The binder covered a patch of the target where helices, strands and loops met, with oily side chains in the middle and charged ones around the rim. The target was a Mur ligase C-terminal domain-containing protein from a Gammaproteobacteria bacterium, possibly just one domain of it, and the binder was a helical miniprotein of 76 residues. All structures and binding effects described here were computed predictions, not experimental findings.

Target sequence: MAAAVQAMAELGLLNPSRVPQLCNVTLLGRLTRFDLAGQRVYLDVAHNPHAVVRLAAELSRRGCPSIRVVFGLYADKDVQAIIAAIGPMVRFWHLTQVSEARALPVEQLMTCLPAPDQARAEMTGSVQQALENAIRSSGGSDTIVVFGSFPVVGEALEYLDLQSGTRLQ

Starting binder: MSIIMEFMMRIAEFKRRGAPDEEVMDLAREAARNVITEEELEDLKEAIEYLSRKYGYPSYVEDVEREFREARRRNQ

The binder met the target with its first and third helices. A script chose the edits, making each variant from the incumbent, the best design up to that point.

## Variant 1: E46M

In the binder's third helix, E46 formed a salt bridge with target R102 and rested against target F150. Replacing it with methionine made no real difference to predicted complex formation, and the starting design remained the incumbent.

M46 kept the F150 contact without the salt bridge, and in a shifted pose binder Y55 hydrogen-bonded to target E158. The bridge was apparently dispensable, or the new bond made up for it.

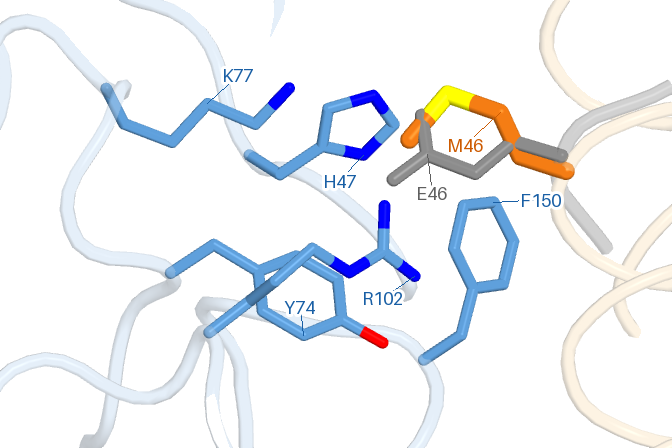
E46M near target R102 and F150, with the old side chain in gray, the new one in orange and target residues in blue. Throughout, dashed lines are the polar contacts of just the one model drawn; the text follows the consensus of the predictions, so the two can differ.

## Variant 2: E6I, D43A, E46Q

These edits removed acids from the binder: E6 grazed target L13, D43 hydrogen-bonded to target H47, and E46 paired with R102. Put simply, the variant was predicted to stick far less tightly, and it was dropped.

No reliable pose emerged. Since E46 alone had been replaceable, losing several polar groups together may have mattered, but no single edit could be blamed.

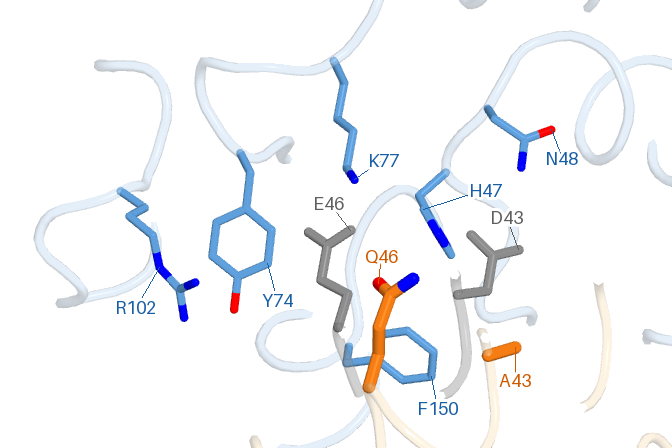
E46Q and D43A near target H47, R102 and F150.

## Variant 3: I4L, M5E, M9N

On the first helix, I4 touched target V45 and F150, M5 nestled among T32, L43, D44, V45, V153 and L157, and M9 met L14, T32 and L157. Scoring the replacements suggested poorer binding.

The complex could not be placed with confidence. A charge and an amide in this largely oily patch would probably shed water and get little in return.

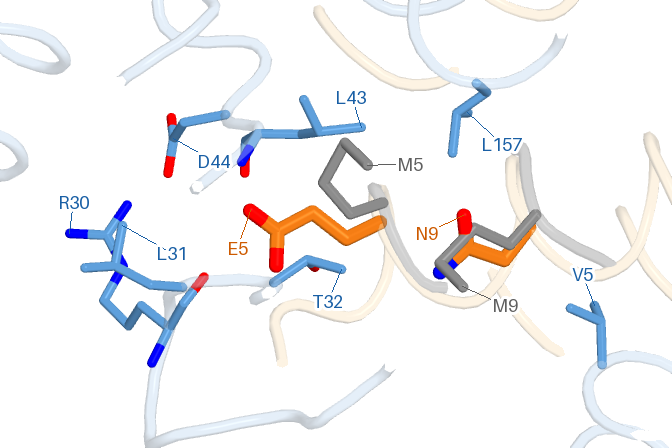
M5E and M9N near target T32, L43 and L157, with the variant overlaid on the earlier pose.

## Variant 4: E46W, Y50I

Binder E46 and Y50 both leaned on target F150, and Y50 also covered P151 and G154. The predicted consequence of these edits for complex formation was a large loss.

There was no trustworthy pose to inspect. Tryptophan may have crowded the site, or isoleucine may have been too short to replace the tyrosine ring.

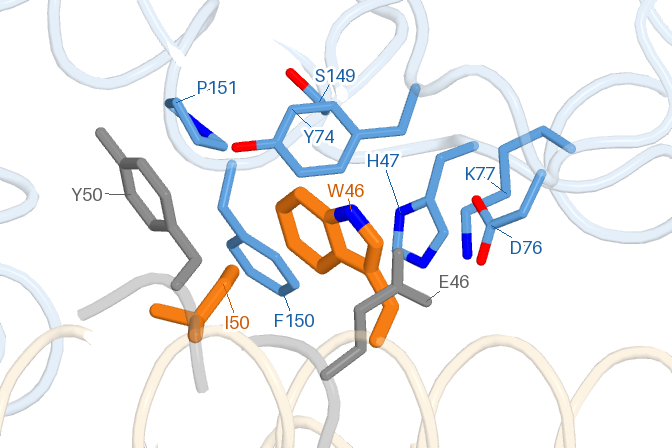
E46W and Y50I near target Y74, F150 and P151.

## Variant 5: I4F, M5Y, Y50I

Here rings replaced I4 and M5, which sat against target V45 and its neighbors, while Y50 gave up the ring that lay over F150 and P151. In short, the binder was expected to hold on much less tightly.

Its placement was again uncertain. Y50I was shared with the previous variant, making it a suspect, though the added bulk could also have hurt.

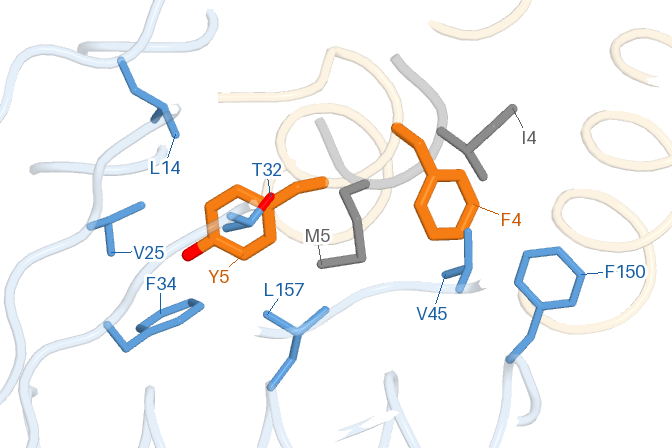
M5Y and I4F near target T32, V45, F150 and L157, with the variant overlaid on the earlier pose.

## Variant 6: R16D, D43N, E46R

Binder R16 formed a salt bridge with target D161, D43 bonded to H47, and E46 paired with R102. Scoring this set pointed to far poorer binding.

No dependable pose was found. Both charge reversals would have put like charges face to face, a plausible cause that was never tested separately.

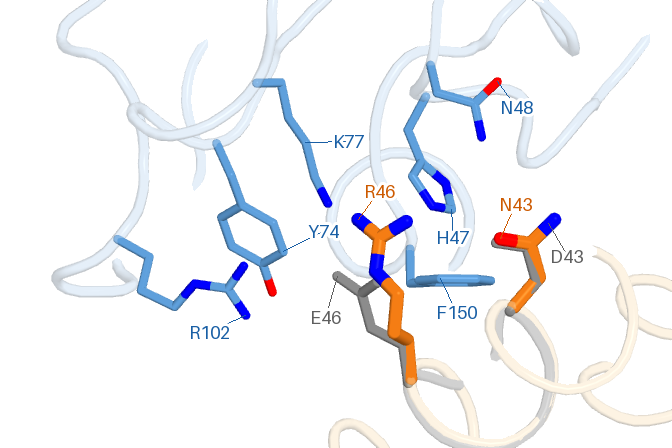
E46R and D43N near target H47, R102 and F150, with the variant overlaid on the earlier pose.

## Variant 7: E13L, E22S, S59L

Binder E13 touched target V5, while E22 in the second helix and S59 in a loop had no lasting target contact. Predicted complex formation came out about the same, so the incumbent stayed.

The pose shifted, binder L13 met target L168, and binder K54 stopped packing against E158. This looked like an even trade at the edge of the site.

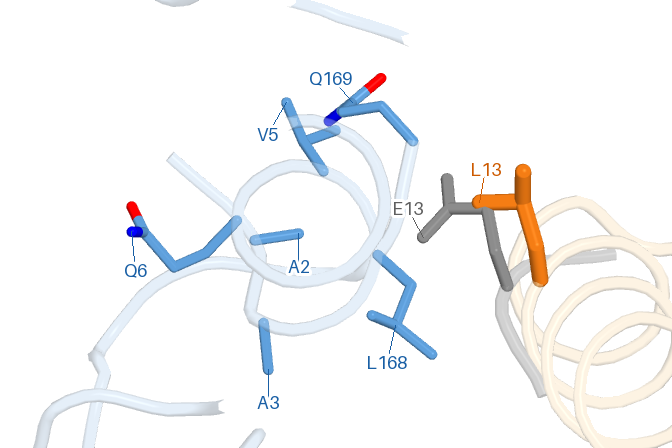
E13L near target V5 and L168.

## Variant 8: R10N, E13Q

Binder R10 only brushed target V5, which E13 also touched. With amides at both positions, the binder was predicted to stick about as before, and neither edit was kept.

N10 made no consistent contact, and Q13 settled against target L13 as the pose moved. Neither original charge seemed essential.

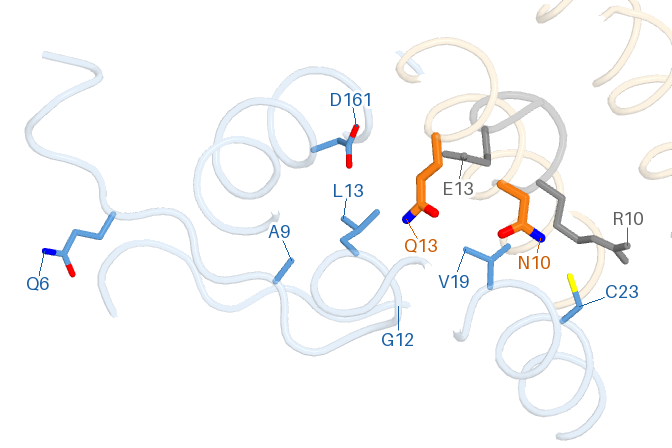
E13Q and R10N near target Q6, G12 and L13.

## Variant 9: M8Y, E13L, Y50F

Binder M8 lay against target F150, E13 against V5, and Y50 across F150, P151 and G154. Scoring the three edits indicated weaker binding.

Y8 hydrogen-bonded to the backbone of F150 and G154 and packed against both, along with V153. In the shifted pose, however, F50 missed G154, binder M5 lost T32, and binder L13 only skimmed L168. E13L had been tolerated earlier, so the likelier costs were the bulk of Y8 or the missing hydroxyl at position 50. New hydrogen bonds were no guarantee of improvement.

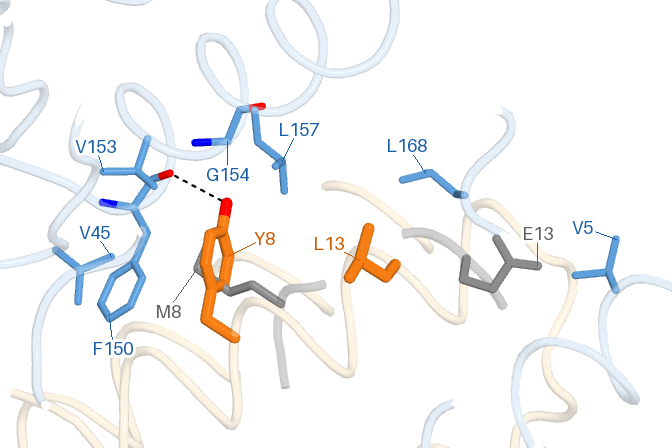
M8Y and E13L near target F150, V153, G154 and L168.

## Variant 10: K54R

Binder K54, on the third helix, packed against target E158 and formed a salt bridge with it. The modelled effect of arginine on complex formation was negligible, and the edit was not adopted.

R54 bridged to both E155 and E158. With the pose adjusted, binder Y55 bonded to E158 and D43 packed against H47. Exposed salt bridges compete with water, which may explain why the additions bought nothing.

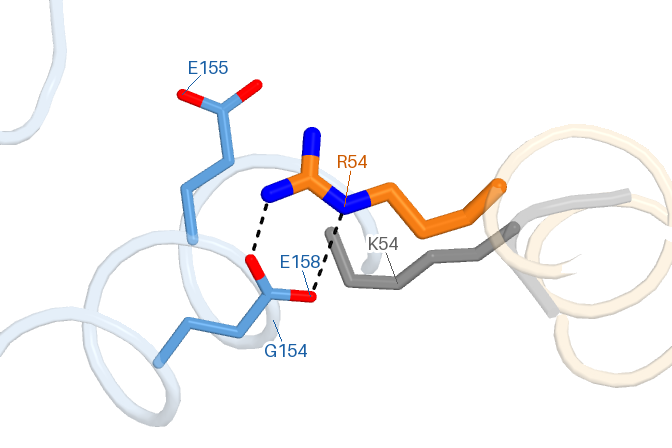
K54R near target E155 and E158.

## Variant 11: E46Q, Y50K, R53F

Along the third helix, E46 paired with target R102, Y50 covered F150 and P151, and R53 formed a salt bridge with E100. Simply put, this variant was predicted to stick much more weakly.

It yielded no convincing pose. It placed a charge on an oily surface and a greasy ring beside an acid, and either could have been costly.

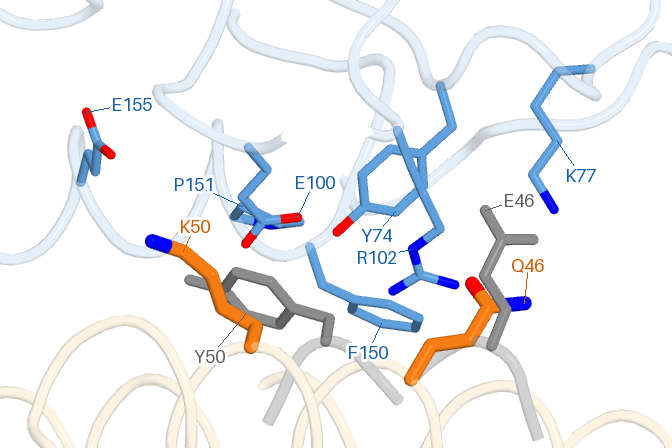
Y50K and E46Q near target R102, F150 and P151.

## Variant 12: M5I, M25E

Binder M5 reached into the target patch around T32, L43, V45 and L157, whereas M25 in the second helix had no regular target contact. Scoring the pair suggested better binding, and this variant became the incumbent.

I5 touched only T32 and L157, and E25 stayed clear of the target. As the pose shifted, binder M8 gained V153, M9 lost T32, and D43 lost its bond to H47. These contacts did not explain the gain. Isoleucine's lower flexibility may have helped, as may glutamate's effect on the binder itself.

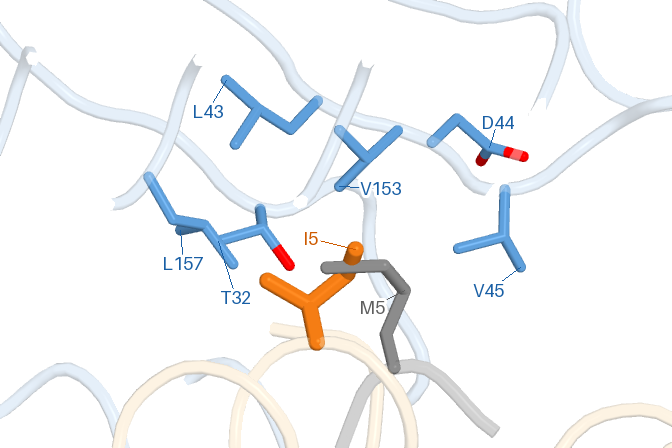
M5I near target T32, L43, V45 and L157.

## Variant 13: A31V, T37S, K54R

Neither A31 in the binder's second helix nor T37 in a loop consistently touched the target, while K54 paired with target E158. The predicted consequence for complex formation was a gain, and all three edits passed into the new incumbent.

Binder R54 kept the salt bridge, and V31 and S37 made no firm contact. The pose moved so that I5 took over target V45 from I4, and Y55 packed against E158. K54R alone had been neutral on the starting design, so the benefit may have come from the combination reseating the helices.

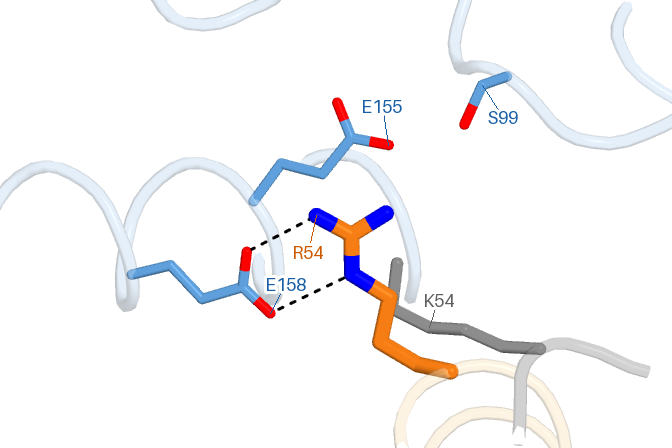
K54R near target S99, E155 and E158.

## Variant 14: V35F, R54K

V35 sat in a binder loop without a stable target contact, and binder R54 paired with target E158. Put plainly, the edited binder was expected to stick less tightly, so it was set aside.

F35 reached target A4, A7 and M8, K54 retained the salt bridge, and binder I4 gained F150. But Y55 lost both its hydrogen bond and its packing with E158. The new ring may have drawn the binder into a poorer pose, although the return to lysine could also have contributed.

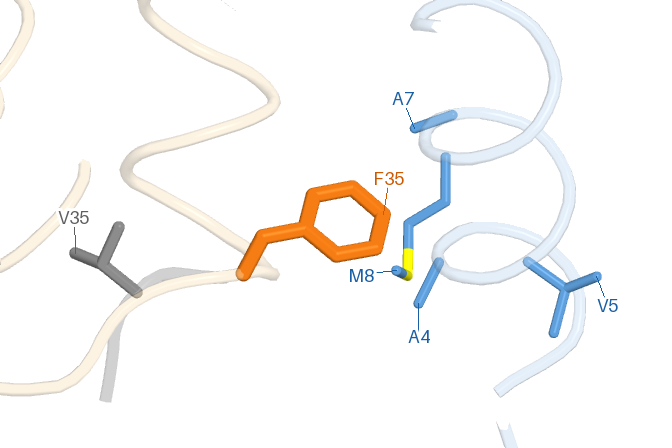
V35F near target A4, A7 and M8, with the old binder overlaid on the new pose.

## Variant 15: I5L

In the incumbent, binder I5 touched target T32, L43, D44, V45 and L157. Scoring its isomer, leucine, suggested poorer binding, and isoleucine stayed.

L5 held T32, L43 and L157 but let go of D44 and V45 as the pose changed. Lost contacts were an incomplete explanation, since the variant carrying M5I had shed these too and improved. With size and oiliness matched, the position of the side chain's branch probably mattered.

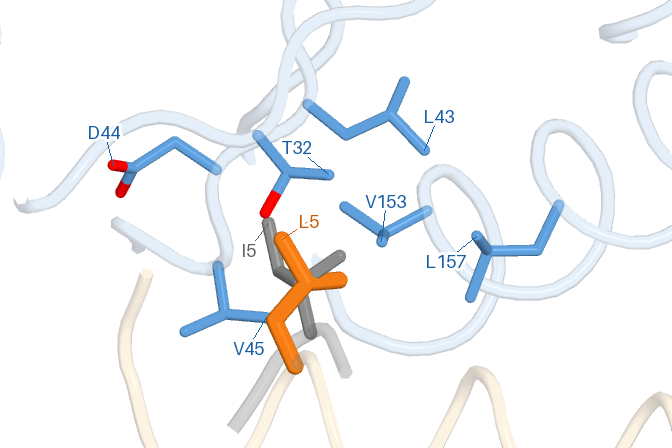
I5L near target L43, D44, V45 and L157.

## Variant 16: Y50H

Binder Y50 still lay across target F150, P151 and G154. For complex formation, histidine here meant a large predicted loss.

H50 kept F150 and P151 but fell short of G154. The pose shifted, with binder I5 losing V45 and S2 meeting target R30. The smaller, more polar ring probably covered this surface poorly, which fitted the decline of every earlier variant that replaced Y50.

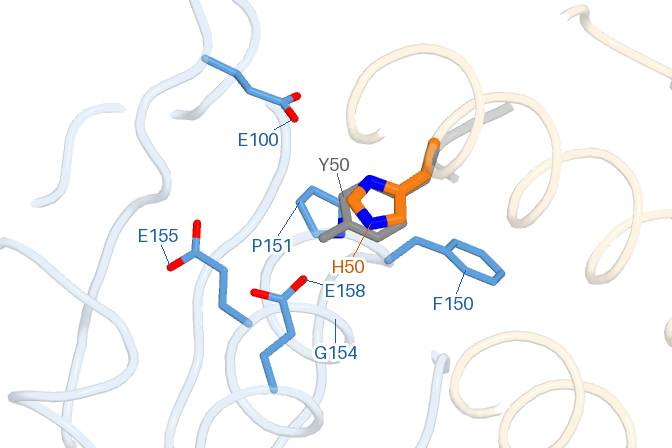
Y50H near target F150, P151 and G154.

## Variant 17: A12L

A12, on the binder's first helix, made no sustained contact with the target. Put simply, leucine there was predicted to make the binder stick more tightly, and the variant became the incumbent.

L12 packed against target L157, E158 and D161. In the adjusted pose, binder M1 met V45, I4 met F150, and E6 hydrogen-bonded to T26. Leucine likely filled space that alanine had left empty beside the target helix.

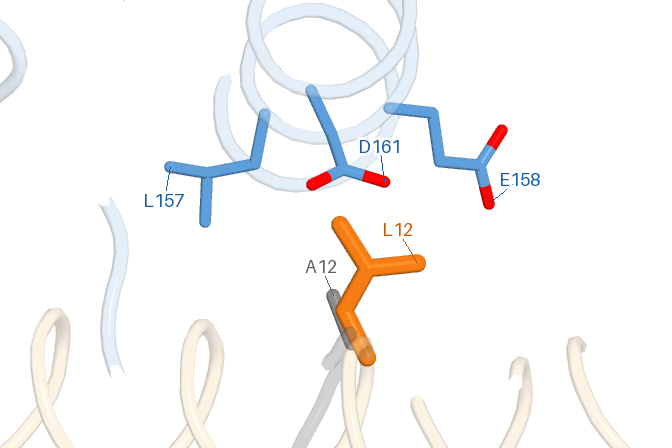
A12L near target L157, E158 and D161.

## The overall best design

Variant 17 was the best design, carrying M5I, A12L, M25E, A31V, T37S and K54R. Its predicted binding was far better than that of the start, and its interface was modelled with confidence.

Final binder: MSIIIEFMMRILEFKRRGAPDEEVEDLAREVARNVISEEELEDLKEAIEYLSRRYGYPSYVEDVEREFREARRRNQ

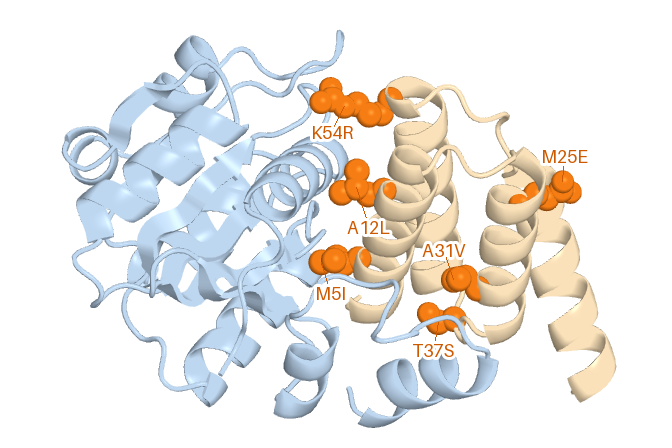
The whole final complex, with the target in pale blue, the binder in pale orange and side chains that differ from the start as orange spheres.

## What the target wanted

The predictions favored an oily core covering target V45, F150, P151, V153 and L157. Binder position 5 did better with isoleucine than leucine, position 12 better with leucine than alanine, and position 50 far better with tyrosine than histidine. I4, M8 and M9 completed that core.

At the rim, the favored design set positive side chains against the target's acids: binder R16 with D161, R53 with E100, and R54 with E155 and E158, helped by Y55 on E158. Binder positions 10 and 13 tolerated some change, and position 46 accepted methionine.

The predictions argued against replacing Y50. More tentatively, because those edits came in groups, they disfavored polar residues at binder positions 5 and 9, large rings at 4, 5, 8 and 35, and charge reversals at 16 and 46. Extra contacts alone did not reliably improve predicted binding.